Interviewer: The target is a bacterial NlpC/P60 domain-containing protein: MSWINDYLTVPYVDGGRDMHGFDCWGLVRDVLHRQFNTPLLESFGHVCPDDKPLLTDSYLQVVPDFLPGSCNPGAVACGFRGDCLIHVGIVINNGQTQILHTGRQYGKPLLTSPRAFRRLFQRCEFFYYECDLKNLSQQA

The starting minibinder is: SAEFEEMLKKVDPKASLSEKQETLMSMFASLTGLPEDFSVEGLSPEDRALFIKYHREFWNYVRANQ

Designer: Every structure and binding outcome here is a computed prediction, not a measurement.

Interviewer: Does Leu17Tyr/Asn60Trp improve predicted binding?

Designer: No, it makes predicted binding worse. In the parent, Leu17 rests against target Asp83 and Asn60 against target Pro64. The aromatic replacements may be too bulky, but the design has no reliable bound position to inspect.

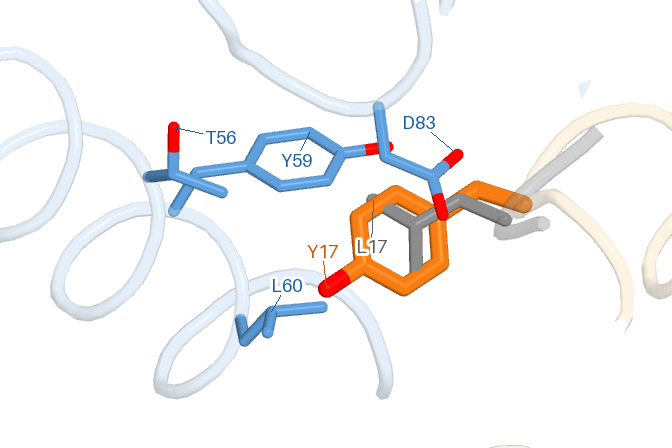
Leu17Tyr, old side chain gray and new orange, with target Tyr59, Leu60 and Asp83 in blue. These views use one predicted model apiece and draw its polar contacts as dashes; the text goes by what most predictions agree on, which may be fewer bonds.

Interviewer: Does His55Tyr/Arg56Met make a weaker binder in the model?

Designer: Yes, it is predicted weaker. The parent's His55 hydrogen-bonds to the backbone of target Phe66, and its Arg56 forms salt bridges with target Asp65 and Glu130. Methionine cannot supply that charge, though the new placement is too uncertain to single out either mutation.

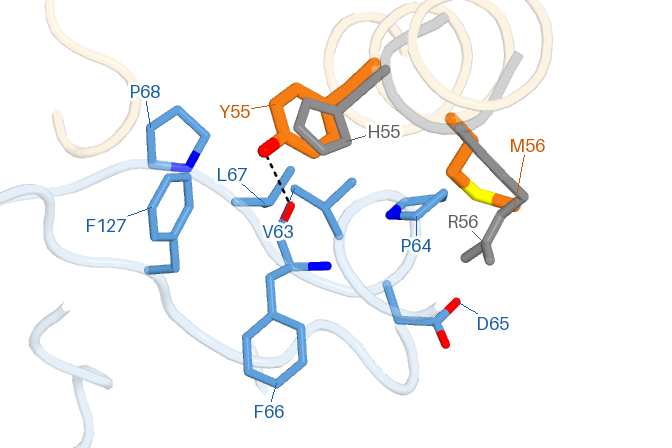
His55Tyr/Arg56Met near target Pro64, Asp65, Phe66 and Leu67.

Interviewer: Is modelled binding preserved, improved or reduced after Val40Leu/Trp59Tyr?

Designer: Modelled binding is reduced. Binder Val40 sits on target Leu67 and Pro68, while binder Trp59 covers target Leu60, Val63 and Pro64. Changing their shapes may spoil this hydrophobic fit, but no dependable complex emerges.

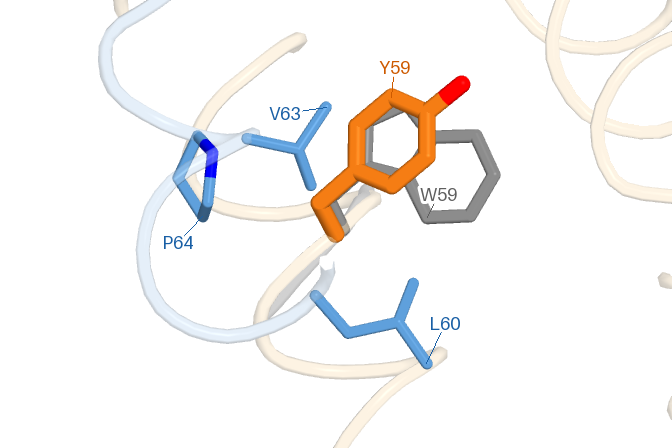
Trp59Tyr beside target Leu60, Val63 and Pro64.

Interviewer: Does Glu41Thr/Trp59Met help?

Designer: No, predicted binding worsens, and the binder's position becomes unclear. Threonine may be too short for Glu41's hydrogen bonds to target Ser70, and methionine lacks tryptophan's broad ring.

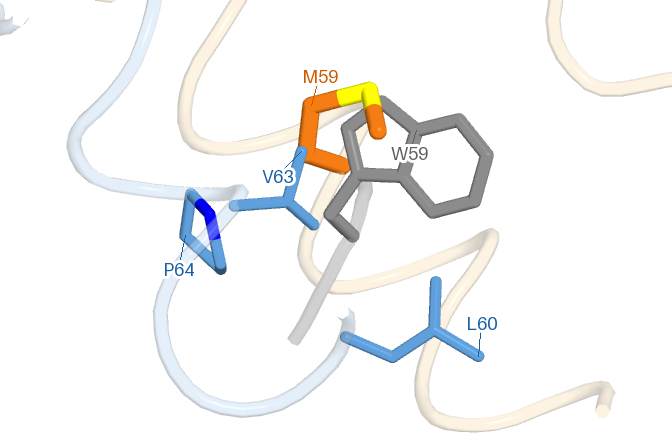
Trp59Met beside target Leu60, Val63 and Pro64.

Interviewer: Is Glu41Arg/Phe51Val expected to weaken binding?

Designer: Yes, the prediction is weaker, with no trustworthy arrangement. It reverses the charge beside target Ser70 and removes a ring lying on target Leu67 and Pro68. Either could matter.

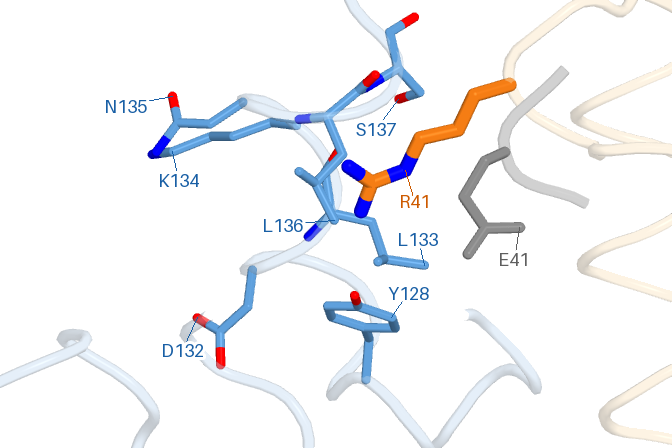
Glu41Arg, overlaid on the parent's pose, with target Tyr128, Asp132 and Leu133.

Interviewer: What happens with His55Asn alone?

Designer: Predicted binding improves greatly, and this becomes the parent. Asparagine keeps histidine's hydrogen bond to the backbone of target Phe66 and adds one to that of Pro64. Binder Gln21 and Met25 also reach target Pro68. The compact amide probably matches the exposed backbone and lets the binder settle closer.

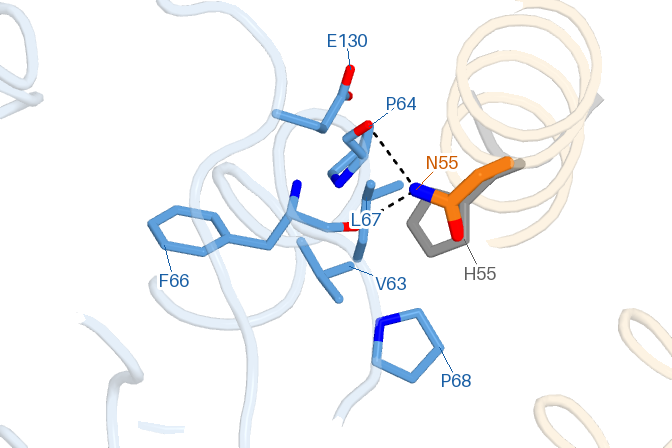
His55Asn with target Pro64, Phe66, Leu67 and Pro68.

Interviewer: Does Asn55His/Glu57Gln improve on that?

Designer: No, it is predicted to bind far worse. Restoring histidine gives up the hydrogen bond to target Pro64. Binder position 57 makes no lasting contact either way, so the reversal is the likely cause.

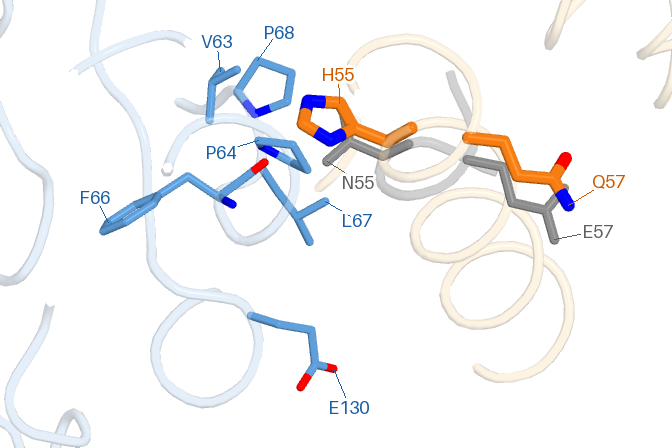
Asn55His/Glu57Gln with target Pro64, Phe66 and Leu67.

Interviewer: Does Asn60Gln/Arg63Glu weaken the modelled binding?

Designer: No, the prediction is about the same, and the parent stays. Binder positions 60 and 63 still touch target Pro64 and Gln61, respectively. Arg63's hydrogen bond to the backbone of target Leu60 disappears, as does binder Met25's contact, suggesting neither is essential.

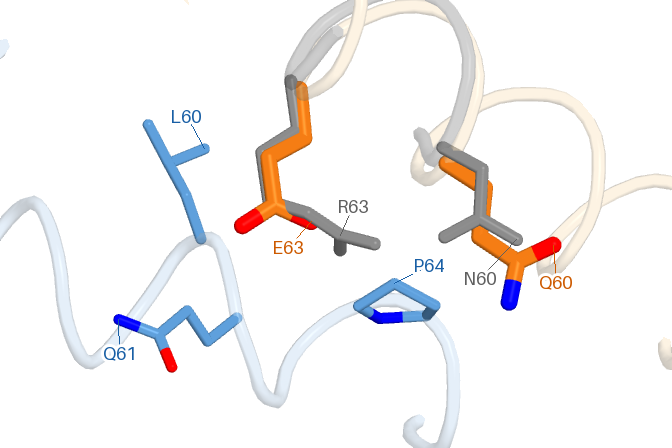
Asn60Gln/Arg63Glu with target Leu60, Gln61 and Pro64.

Interviewer: Does Ser18Gly/Arg63His preserve, improve or reduce predicted binding?

Designer: It roughly preserves it in the model, so the parent is kept. Histidine trades the hydrogen bond to target Leu60 for one to target Asp57, while binder position 18 only grazes the target before and after.

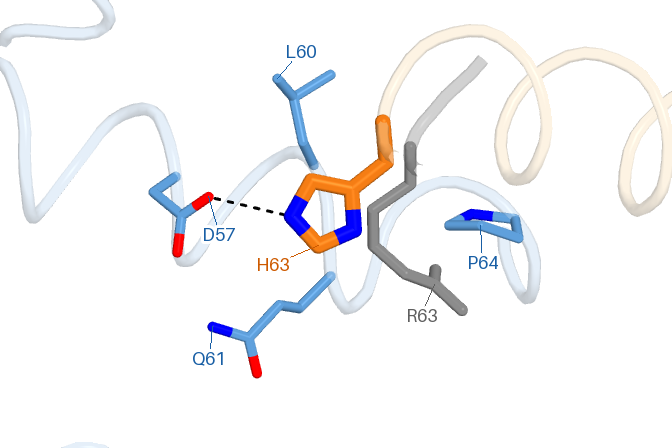
Arg63His with target Asp57, Leu60 and Gln61.

Interviewer: Is Leu17Lys an improvement?

Designer: No, predicted binding drops sharply. Like leucine, lysine touches target Tyr59 and hydrogen-bonds through its backbone to target Asp83. It even adds contacts, so these don't explain the drop. Partly burying a charge beside target Tyr59 and Leu60 may be costly.

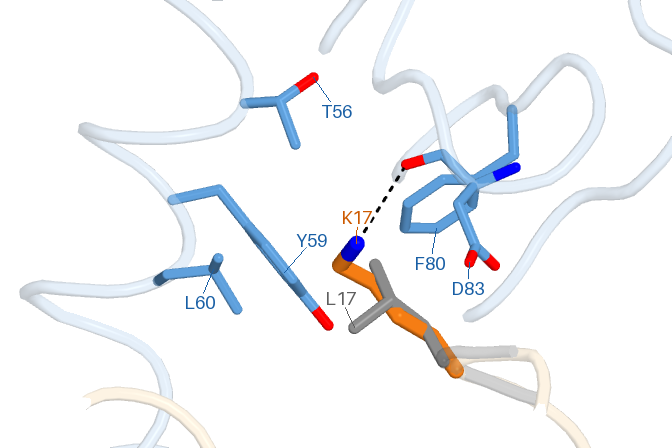
Leu17Lys with target Tyr59, Leu60 and Asp83.

Interviewer: Does Ser16Ala cost any computed affinity?

Designer: No, computed affinity is essentially unchanged, and the parent stands. Either residue in this binder loop merely brushes target Asp83, so the hydroxyl seems to contribute little.

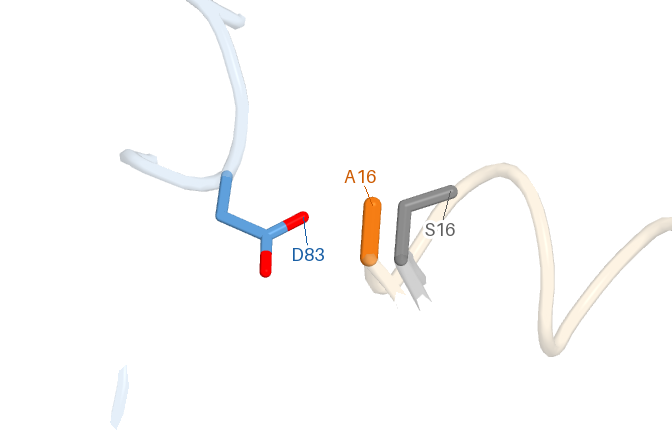
Ser16Ala near target Asp83.

Interviewer: Which way does Glu41Trp move the prediction?

Designer: Toward weaker predicted binding. Glutamate lies against target Gly69 and hydrogen-bonds to both the backbone and side chain of target Ser70. Tryptophan leaves that loop for target Tyr128, apparently a poor exchange.

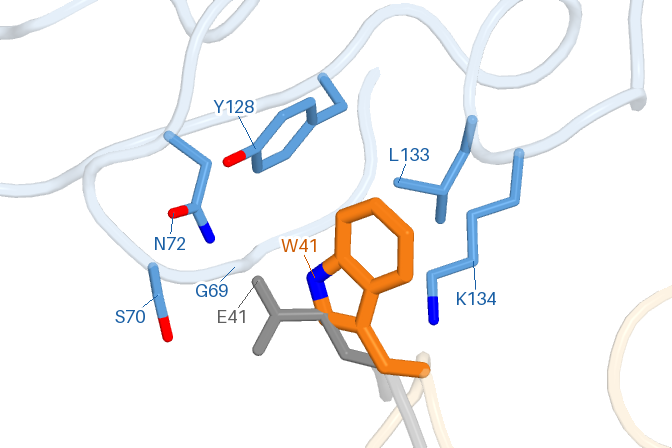
Glu41Trp with target Gly69, Ser70 and Tyr128.

Interviewer: Does Ile52Arg/Asn55Gln strengthen modelled binding?

Designer: No, it is predicted much weaker. Binder Arg52 still touches target Leu67. Binder Gln55 keeps the hydrogen bonds to the target backbone but leaves Leu67, and binder Gln21, Met25 and Asn60 lose their contacts. The longer amide may push the surfaces apart, though arginine could contribute.

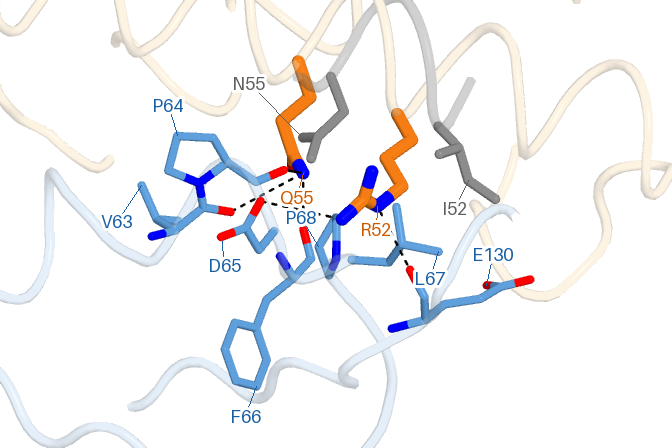
Ile52Arg/Asn55Gln with target Pro64, Phe66, Leu67 and Glu130.

Interviewer: Does Ala49Glu/Asn55Gln give a weaker predicted binder?

Designer: Yes, far weaker in the model. Binder position 49 has no stable contact, and the same supporting contacts with target Pro64 and Pro68 vanish. That points to glutamine's extra length, although neither design isolates it.

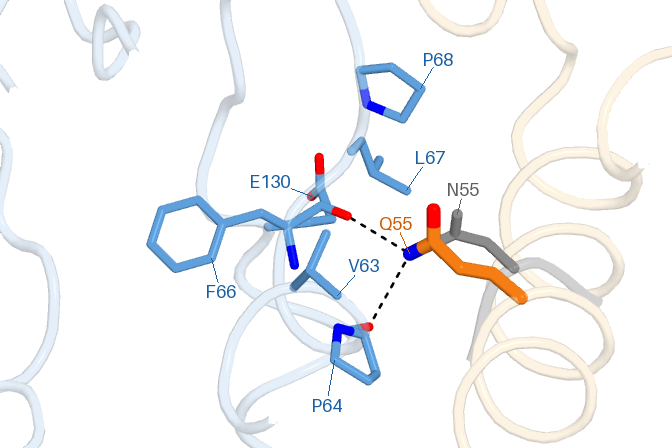
Asn55Gln with target Pro64, Phe66 and Pro68.

Interviewer: How does the design fare with Glu41Arg/Ala49Val?

Designer: Predicted binding is reduced. Like tryptophan, arginine abandons target Gly69 and Ser70 for Tyr128, while binder Val49 finds no steady partner. The lost hydrogen bonds are again the likely cost.

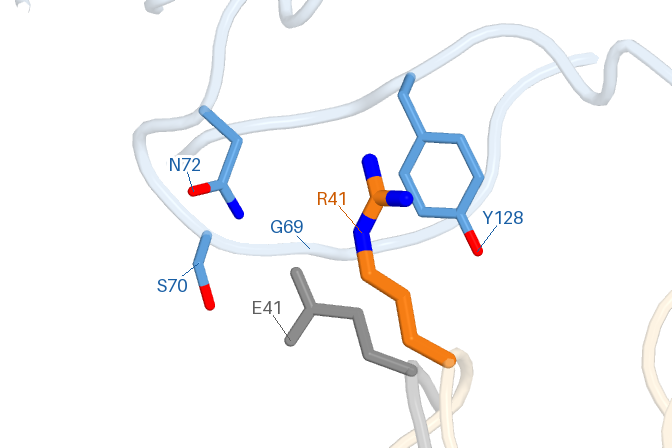
Glu41Arg with target Gly69, Ser70 and Tyr128.

Interviewer: Does Ser18Glu/Asn60Leu improve predicted binding?

Designer: Yes, the prediction improves, and both mutations enter the parent. Glutamate forms a salt bridge with target Arg123, which serine hardly reaches, and leucine offers target Pro64 a nonpolar surface. Either could outweigh the contacts lost elsewhere, including binder Arg63's hydrogen bond to target Leu60.

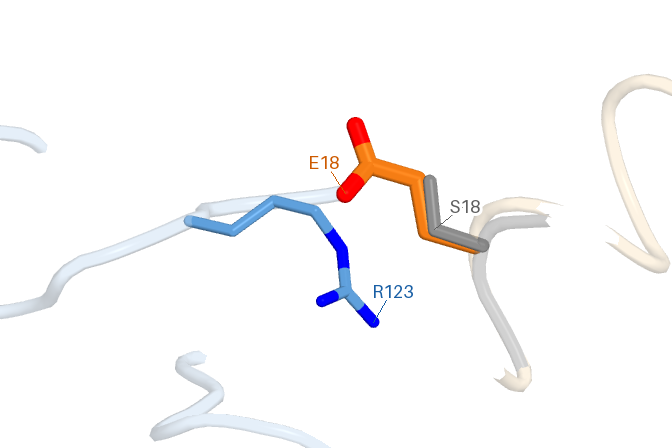
Ser18Glu with target Arg123.

Interviewer: Does Ala2Lys/Lys20Leu weaken binding in the model?

Designer: No, it is predicted stronger, and both are carried forward. Neither position steadily touches the target. Binder Gln66 gains a contact with target Leu60, perhaps through a shift in the binder's helices, but the contacts offer no direct explanation.

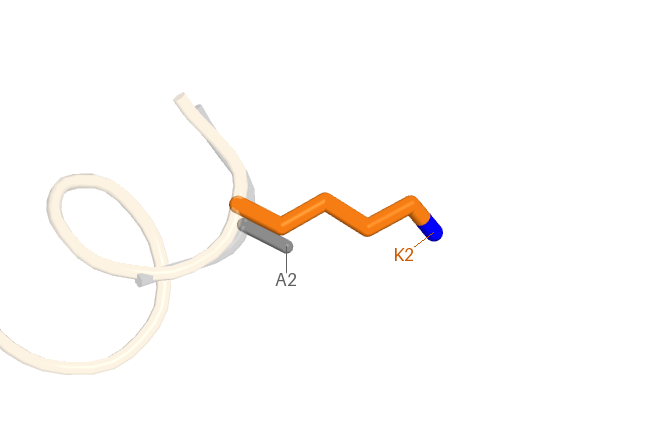
Ala2Lys, with no target residue close enough to draw.

Interviewer: Which design is best overall?

Designer: This one, carrying Ala2Lys/Ser18Glu/Lys20Leu/His55Asn/Asn60Leu. It has a confidently modelled interface and far better predicted binding than the start: SKEFEEMLKKVDPKASLEELQETLMSMFASLTGLPEDFSVEGLSPEDRALFIKYNREFWLYVRANQ

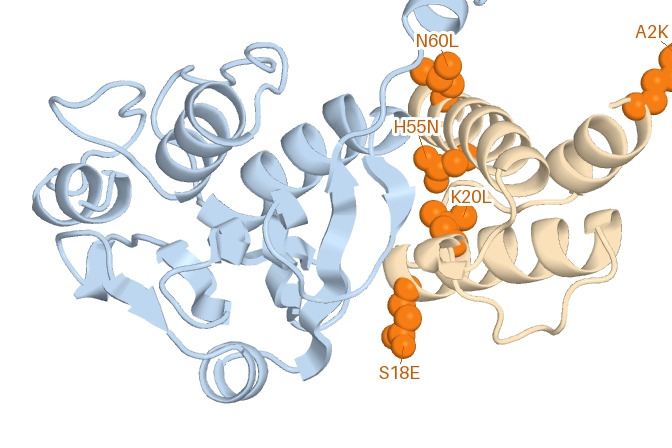
The final complex, target pale blue and binder pale orange, with side chains that differ from the start as orange spheres.

Interviewer: What does this target want from a binder?

Designer: The predictions most clearly favor asparagine at binder position 55, a short amide bonding to the backbone of target Pro64 and Phe66. Hydrophobic packing surrounds it: binder Val40, Phe51 and Ile52 meet target Leu67, binder Trp59 covers target Leu60, Val63 and Pro64, and binder Leu17 meets target Tyr59. Of those five, only Leu17 is changed alone, so the others' requirements are less certain.

The favored polar contacts are binder Glu41 with target Ser70, and binder Arg48 and Arg56 with target Glu130 and Asp65, respectively. Binder Glu18, facing target Arg123, and binder Leu60 are favored as a pair, as are Lys2 and Leu20 away from the interface. Binder positions 16 and 63 appear tolerant.

The predictions argue against histidine or glutamine at binder position 55, lysine at 17, and tryptophan or arginine at 41, and more tentatively against shrinking the aromatic residues at 51 and 59.